Interviewer: The target is a DUF4160 domain-containing protein, possibly just one domain of it: MPVVLRVNGYKFWFYEADVNGPPHVHVGREGKEAKFWLDPIREARAGRFKSFELSDIKRIIEDNHAFLLAAWESEKSKHVNS

The starting antibody Fv, with its heavy chain (HC) and light chain (LC) each numbered sequentially, is: VH: EVQLVESGGGLVQPGGSLRLSCAASGFTSSYDYYHWVRQAPGKGLEWVAYINVKYGKTYYADSVKGRFTISADTSKNTAYLQMNSLRAEDTAVYYCARPDTSKPSLYIYFSYWGQGTLVTVSS VL: DIQMTQSPSSLSASVGDRVTITCRASQSVIILFAWYQQKPGKAPKLLIYSATRLQSGVPSRFSGSRSGTDFTLTISSLQPEDFATYYCQQFNPFPPYTFGQGTKVEIK

The predicted pose of the binder on its target:
């Protein structure tokens, strides 16, 4: 899946298989991966990120909330119709 | 039933200040996003400022950064644009816009607009 | 930093004509995009969101498409109520959410 957001070395993306569930985003950096719910924003899976990294990720998600929700829905629409 | 009403526009001298209000009604989501968009006479649309009320995040166009401040009062369902150090090039109709937050797919797009309020900066 | 170059700046057309308006983004990373219609003295109206999706209540003669950094609004058969100015808007993850300069569609 293409990366939809890049900030401070963090990459944010969606998996095609996940688009039928509640809105969420995957985030990765340096071989680590976490998952966050988007509505409301909360940690779903910390992966191997440390607490300060998860806090930074959460702030980035808050900064980009409307974009990430709209991007998730845009990705969902592609897979429902094609 | 969804409504946005801007107020507070008027005539002001360069260097002056003005505060615009955007009163919102009929929105039912816990997410409040407000945008200000302006349009100079005979010109196109220019995005000005944005607030994500839930997370307290604000953003400004470079042309107004340091001079304009967006804020919101959730108890009144109202957003504000405080405009300081006004210049002639700030003359425009100012629109308040909000997304349709009944659907996540629409949270970023400007589905609802007020009627606009005119700000004229002239000596 | 993303500029939207909208073309043409104006056009004249007759009722029934097919009309095409294009916005080109200065960078290739835009994934969220909208089209608006504005009539004189009125606020803009959202027509197309997510580059290709019709907003509720918008007639099916309007359509949006994307090819790379080129975004196109098409009116398949122009109606009298379609004479207006059209704006594109990009939503790069980071503000500003810039508009194109507009395309005025006038009666021929």
């Amino acid at each position: 899946m293409p990366v939809v957001l890049r900030v401070n070395g963090y990459k944010f993306w969606f998996y095609e298989a996940d688009v039928n569930g509640p809105p969420h985003v995957h985030v990765g950096r340096e071989g680590k991966e976490a998952k966050f719910w988007l509505d409301p924003i909360r940690e779903a899976r910390a992966g191997r990120f440390k607490s300060f990294e998860l806090s930074d990720i959460k702030r980035i998600i808050e900064d980009n909330h409307a974009f990430l929700l709209a991007a998730w829905e845009s990705e969902k629409s592609k897979h429902v119709n094609s | 039933e969804v409504q946005l009403v801007e107020s507070g526009g008027g005539l002001v001298q360069p260097g002056g200040s003005l505060r615009l209000s955007c009163a919102a009604s009929g929105f039912t989501s816990s997410y409040d996003y407000y945008h200000w968009v302006r349009q100079a006479p005979g010109k196109g649309l220019e995005w000005v400022a944005y607030i994500n009320v839930k997370y307290g995040k604000t953003y400004y166009a470079d042309s107004v950064k340091g001079r304009f401040t967006i804020s919101a009062d959730t108890s009144k369902n109202t957003a504000y644009l405080q405009m300081n150090s006004l210049r002639a090039e700030d003359t425009a109709v100012y629109y308040c816009a909000r997304p349709d937050t009944s659907k996540p797919s629409l949270y970023i797009y400007f589905s609802y607009w007020g009627q606009g309020t005119l700000v004229t900066v002239s000596s | 930093d993303i500029q939207m170059t909208q073309s043409p700046s104006s056009l004249s057309a007759s009722v029934g004509d097919r009309v095409t308006i294009t916005c080109r983004a200065s960078q290739s990373v835009i994934i969220l995009f909208a089209w608006y219609q504005q009539k004189p003295g009125k606020a803009p109206k959202l027509l197309i969101y997510s580059a290709t999706r019709l907003q509720s209540g918008v007639p099916s003669r309007f359509s949006g498409s994307r090819s790379g950094t080129d975004f196109t609004l098409t009116i398949s058969s122009l109606q009298p109520e379609d004479f207006a100015t059209y704006y594109c808007q990009q939503f790069n993850p980071f503000p500003p959410y810039t508009f194109g300069q507009g395309t005025k569609v006038e009666i021929k």

Designer: All structures and binding effects here are computed predictions, and none is an experimental measurement.

Interviewer: What happens with HC Y31T + HC P104R?

Designer: HC Y31 hydrogen-bonds to target D39 and rests against H65, while HC P104 touches target L69 and E73. The mutant ranks lower than the start. Its placement is uncertain, so no contacts reveal which replacement is responsible.

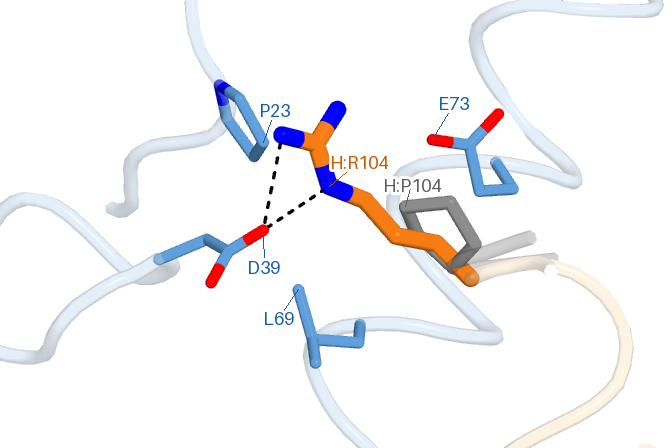
HC P104R near target P23, D39, L69 and E73, with the old side chain gray, the new one orange and target residues blue. Only one of the repeated predictions is pictured each time, with dashes for its possible hydrogen bonds; some don't hold up in repeat predictions, and the text doesn't count them.

Interviewer: And HC Y31R + HC K57L + LC P93L?

Designer: Besides HC Y31, this changes HC K57, which forms a salt bridge with target D63, and LC P93, which touches target L5 and F67. Predicted binding is greatly reduced, with no reliable pose. Leucine cannot keep the salt bridge, which may contribute.

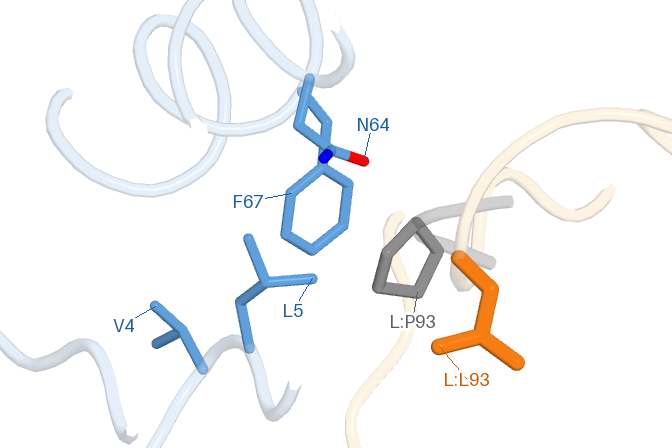
LC P93L overlaid on the earlier pose, near target V4, L5, N64 and F67.

Interviewer: What about HC K57D + LC R53H?

Designer: HC K57 lies against target E62 and D63, and LC R53 only grazes target S77. This comes out far behind in the prediction. The geometry is unsettled, but an aspartate facing those acidic residues would plausibly be repelled.

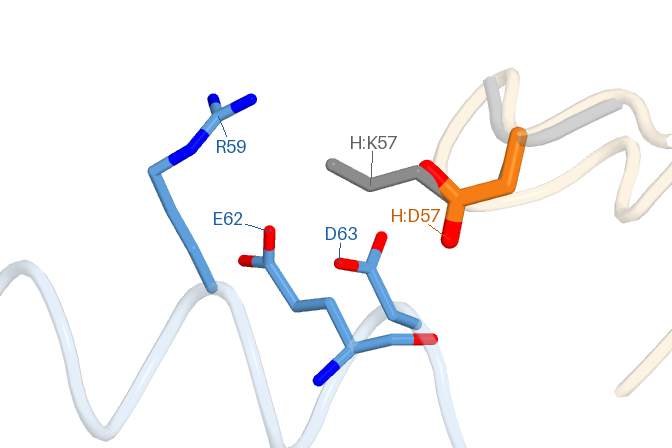
HC K57D overlaid on the earlier pose, near target R59, E62 and D63.

Interviewer: How does HC Y33Q + LC F91W fare?

Designer: HC Y33 hydrogen-bonds to target H65 and covers A66, while LC F91 brushes target F67. Predicted affinity is lower. Without a dependable pose, I cannot distinguish the loss of the tyrosine ring from crowding by tryptophan.

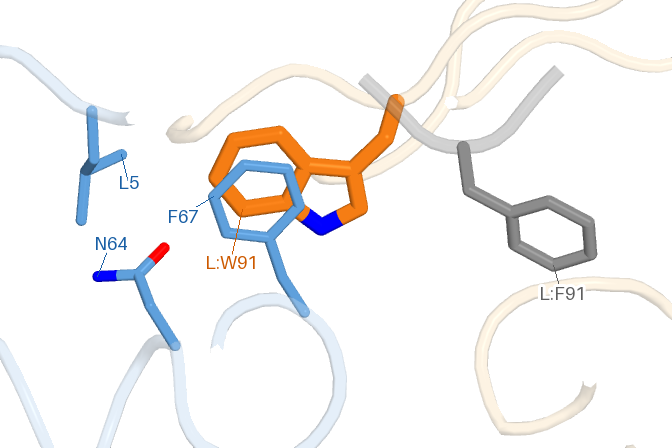
LC F91W near target L5, N64 and F67.

Interviewer: Take HC I108K + LC I31L + LC N92G.

Designer: HC I108 sits on target A66, F67 and A70, LC I31 meets target V4 and F67, and LC N92 skims that same F67. The mutant ranks far lower and has no clear placement. Burying a charged lysine against this nonpolar helix face is one likely cost.

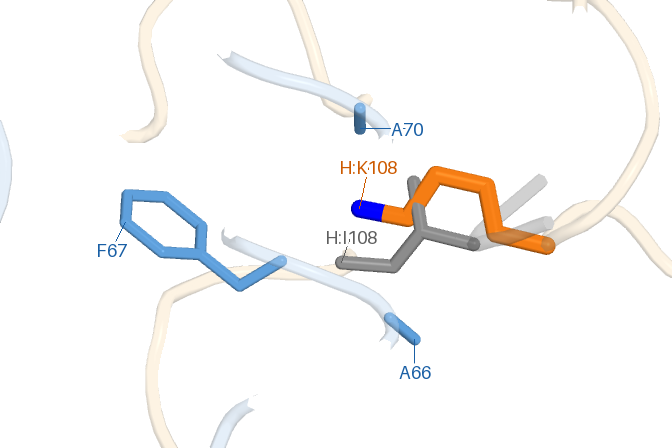
HC I108K near target A66, F67 and A70.

Interviewer: What does HC Y31K + HC Y55F + HC I108L do?

Designer: HC Y55 rests on target I41, E62 and H65, and the other two hold the contacts already described. Predicted binding is essentially unchanged, so the start remains the current lead.

HC L108 keeps the nonpolar patch, HC F55 keeps target I41 and E62, and HC K31 makes no lasting contact. HC Y33 trades its hydrogen bond to target H65 for the A66 backbone, and HC N52 gains one to the target E62 backbone. Such shifts may offset the losses, and HC Y31 seems dispensable in this combination.

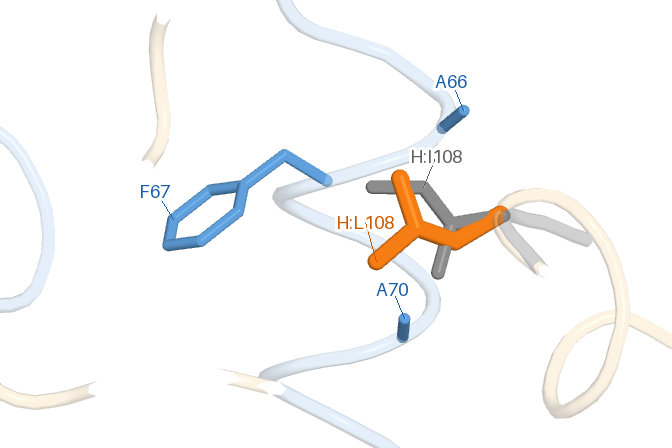
HC I108L near target A66, F67 and A70.

Interviewer: And HC P104I + HC I108P?

Designer: Both lie in HC CDR3, with P104 against target L69 and E73 and I108 against target A66, F67 and A70. The pair is expected to reduce affinity. No trustworthy pose emerges, though moving a proline could reshape the loop.

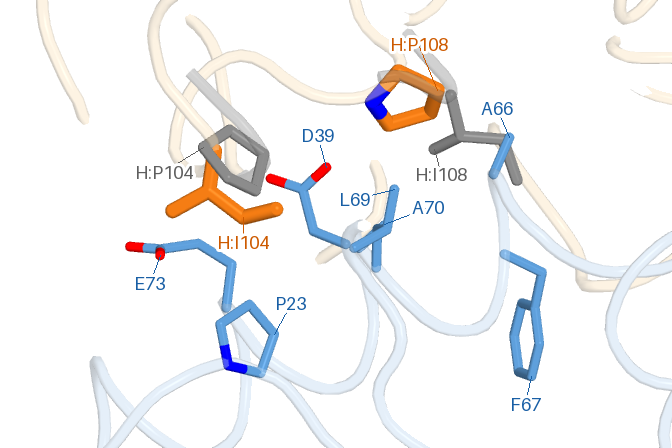
HC P104I + HC I108P near target D39, A66, F67, L69, A70 and E73.

Interviewer: What about HC Y55E + HC Y109K?

Designer: HC Y55 covers target I41, E62 and H65, whereas HC Y109 has no consistent target contact. Predicted affinity is much lower. The pose is unresolved, but glutamate would remove a ring and put negative charge beside target E62.

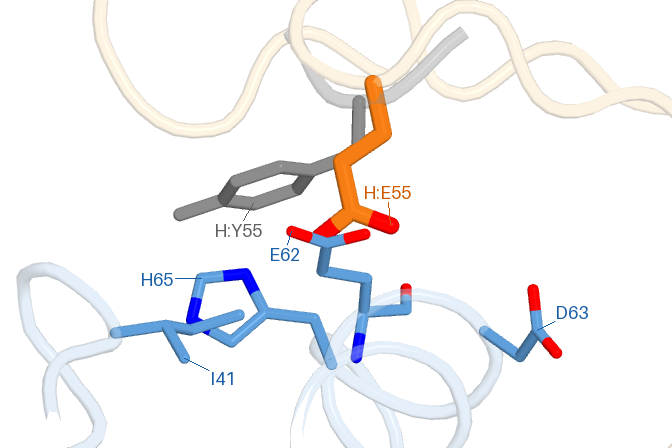
HC Y55E overlaid on the earlier pose, near target I41, E62, D63 and H65.

Interviewer: How about HC K57F + HC Y109H?

Designer: HC K57 pairs with target D63, and HC Y109 stays off the target. This ranks far lower, with uncertain placement. Leucine, aspartate and phenylalanine at HC 57 all accompany large drops, suggesting the positive charge matters, although none is tested alone.

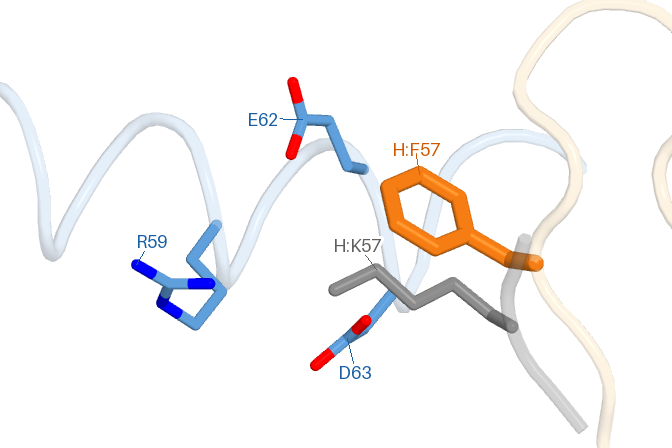
HC K57F near target R59, E62 and D63.

Interviewer: What follows from HC Y55K + HC Y59H?

Designer: HC Y55 lies over target I41, E62 and H65, and HC Y59 hydrogen-bonds to the target D63 backbone. The mutant falls far behind in the prediction, leaving no usable pose. With either charge at HC 55 appearing in poorly ranked mutants, ring packing may matter more there than charge pairing.

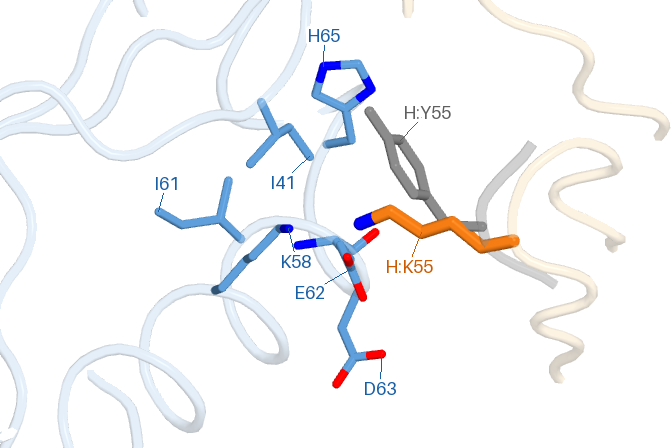
HC Y55K overlaid on the earlier pose, near target I41, E62, D63 and H65.

Interviewer: And HC Y31L + HC Y109E?

Designer: HC Y31 engages target D39 and H65, while HC Y109 has no regular partner on the target. Predicted binding is reduced, and the pose is too uncertain to explain why. HC Y109 might support its own loop, but that is conjecture.

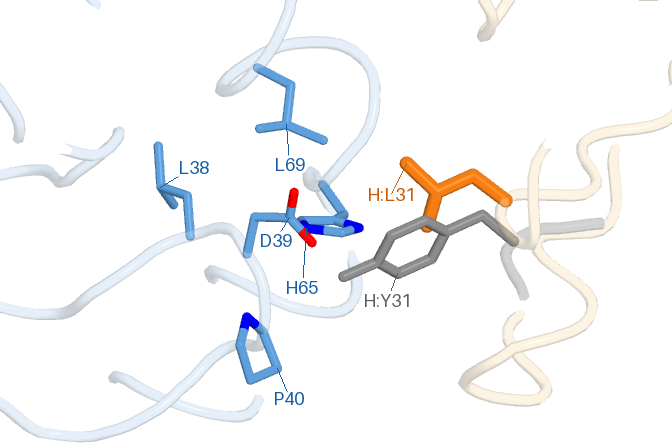
HC Y31L near target D39, P40, H65 and L69.

Interviewer: What happens with HC P104Y + HC I108L?

Designer: HC P104 touches target L69 and E73, and HC I108 touches target A66, F67 and A70. The mutant ranks higher and becomes the current lead.

HC Y104 keeps the proline's partners, reaches target P23, D39 and W72, and hydrogen-bonds to D39. HC L108 holds target A66 and F67 but leaves A70. The long ring probably helps by spanning from the helix to neighboring loops, though the two replacements are not separated.

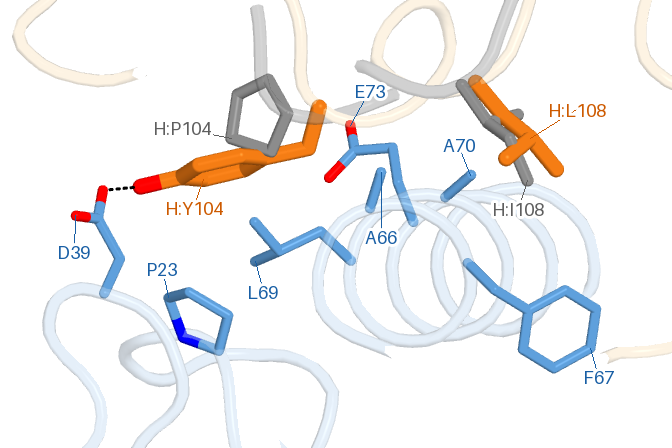
HC P104Y + HC I108L near target P23, D39, A66, F67, L69 and E73.

Interviewer: On that background, what about HC K54Y + LC I31D?

Designer: HC K54 has no persistent target contact, and LC I31 now touches only target V4. Predicted binding is improved, so both replacements join the current lead.

LC D31 forms a salt bridge with target K78, while HC Y54 stays clear of the target. LC I30 picks up target F67, and LC F94 loses target L5. The charge pair is a plausible explanation, but an indirect effect of HC Y54 remains possible.

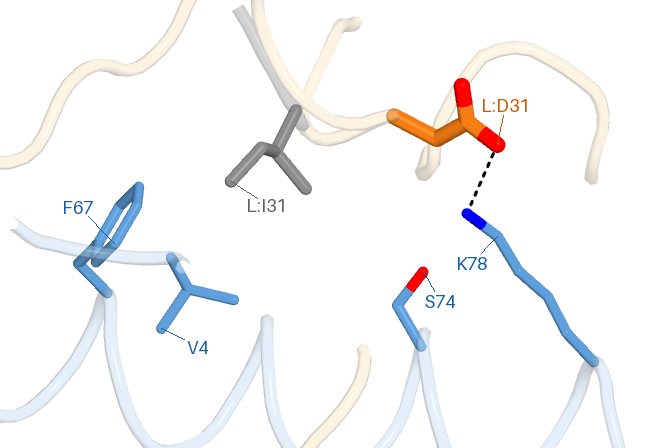
LC I31D near target V4, F67, S74 and K78.

Interviewer: Take HC Y55H + HC Y104V.

Designer: HC Y55 covers target I41, E62 and H65 and now hydrogen-bonds to the I41 backbone. HC Y104 stretches from target L69 and E73 to P23, D39 and W72. The pair is expected to reduce affinity sharply.

HC H55 retains only target E62, and HC V104 only target L69 and E73. HC K57 also loses a salt bridge it makes with target E62 in the current lead. Both smaller side chains apparently leave surface uncovered.

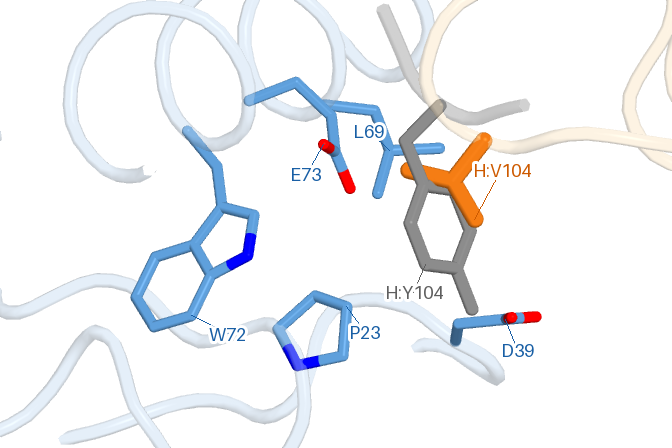
HC Y104V near target P23, D39, L69, W72 and E73.

Interviewer: How does HC Y55F + HC Y107L + LC P96L fare?

Designer: HC Y55 has those same contacts, HC Y107 rests on target A66 and L69, and LC P96 makes no stable target contact. This comes out ahead in the prediction and is the current lead from here.

HC F55 and HC L107 keep their predecessors' packing partners, LC L96 stays off the target, and LC F94 gains target F67. Yet hydrogen bonds to target H65 and the backbones of I41 and D63 disappear, as does the LC P93 contact with target L5. Nonpolar fit may improve, but the contacts do not clearly explain the gain.

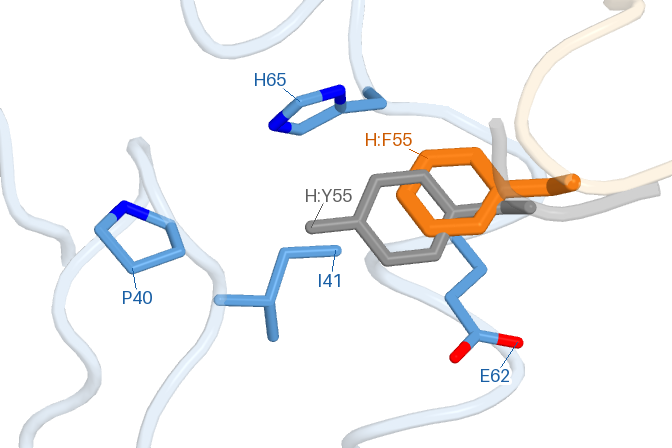
HC Y55F near target P40, I41, E62 and H65.

Interviewer: And HC Y104L + LC I30F?

Designer: HC Y104 bridges the target helix and loops, bonding to D39, and LC I30 touches target V4 and F67. Predicted affinity is lower.

HC L104 reaches only target L69 and E73, while LC F30 keeps target V4 and exchanges F67 for P2. Like valine, leucine seems to lack the tyrosine's reach and hydroxyl, although the LC change could also contribute.

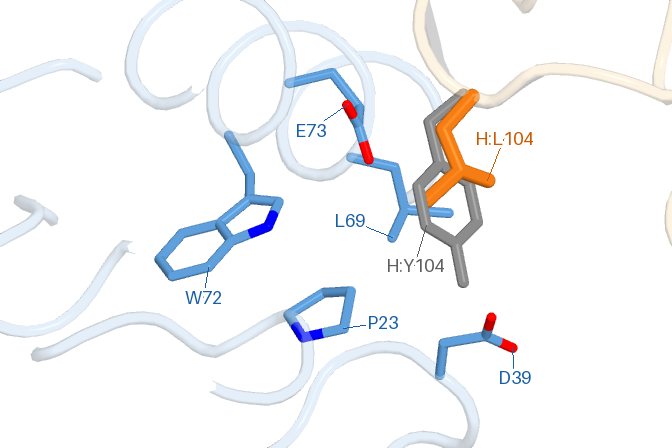
HC Y104L near target P23, D39, L69, W72 and E73.

Interviewer: What about HC Y59W + LC I30L?

Designer: HC Y59 now hydrogen-bonds to target D63, and LC I30 lies on target V4 and F67. The mutant ranks about level, so the current lead stays. HC W59 leans on target D63 without the bond, and LC L30 adds target A71. Either both changes are mild or they cancel.

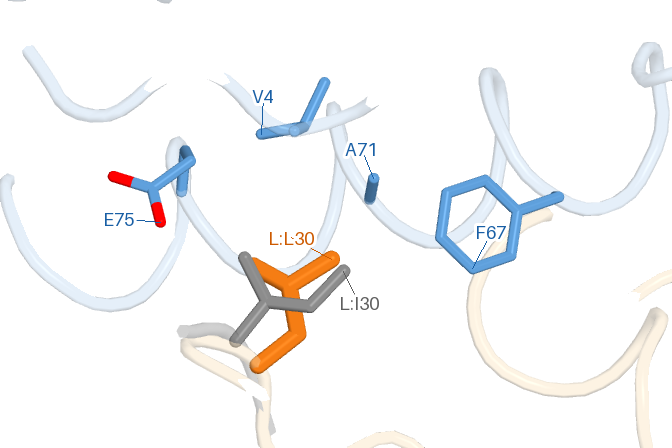
LC I30L near target V4, F67, A71 and E75.

Interviewer: What does HC F55Y + HC Y59F do?

Designer: HC F55 covers target I41, E62 and H65, and HC Y59 bonds to target D63. Predicted binding is about the same, and neither replacement is kept.

HC Y55 regains its hydrogen bond to the target I41 backbone, HC Y33 regains its bond to target H65, and HC F59 simply rests against target D63. The rings seem to matter more than which one carries a hydroxyl.

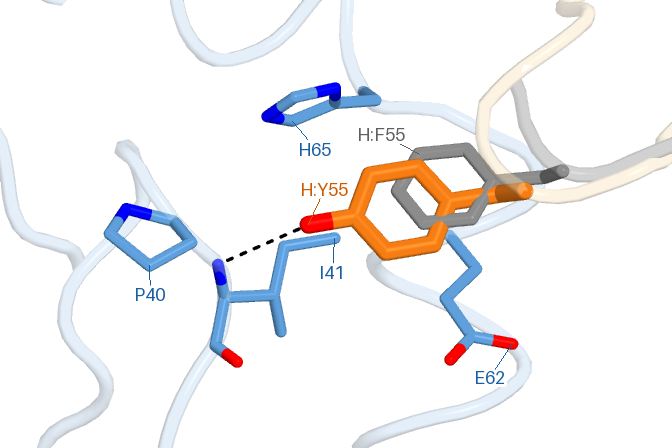
HC F55Y near target P40, I41, E62 and H65.

Interviewer: Which design is best overall?

Designer: The current lead, carrying HC K54Y + HC Y55F + HC P104Y + HC Y107L + HC I108L + LC I31D + LC P96L. It ranks far higher than the start, with a confidently predicted interface: VH: EVQLVESGGGLVQPGGSLRLSCAASGFTSSYDYYHWVRQAPGKGLEWVAYINVYFGKTYYADSVKGRFTISADTSKNTAYLQMNSLRAEDTAVYYCARPDTSKYSLLLYFSYWGQGTLVTVSS VL: DIQMTQSPSSLSASVGDRVTITCRASQSVIDLFAWYQQKPGKAPKLLIYSATRLQSGVPSRFSGSRSGTDFTLTISSLQPEDFATYYCQQFNPFPLYTFGQGTKVEIK

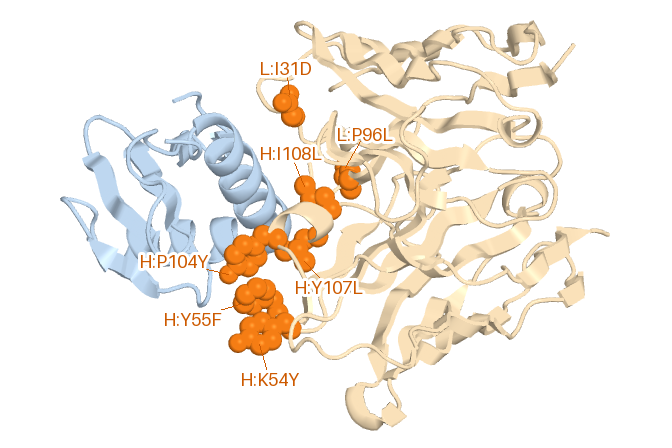
The whole final complex, with the target pale blue, the binder pale orange and side chains that differ from the start as orange spheres.

Interviewer: What does this target want from a binder?

Designer: The predictions favor nonpolar cover for the target helix face at A66, F67, L69 and A70, supplied by leucines at HC 107, HC 108 and LC 32, with LC I30 and LC F94 also meeting target F67. They favor tyrosine at HC 104, reaching target P23 and W72 and hydrogen-bonding to D39. HC 55 suits phenylalanine or tyrosine over target I41, E62 and H65, and HC 59 tolerates several large aromatic rings. Around these, the preferred charges are complementary: HC K57 against target D63, and LC D31 against target K78.

They argue against losing the lysine at HC 57, putting charge at HC 55 or HC 108, and shrinking HC Y55 to histidine or HC Y104 to an aliphatic residue. HC Y33 and HC Y109 are safer left alone, as is HC Y31, though one mutant tolerates its loss. Every mutant combines replacements, so these preferences for single positions remain inferences.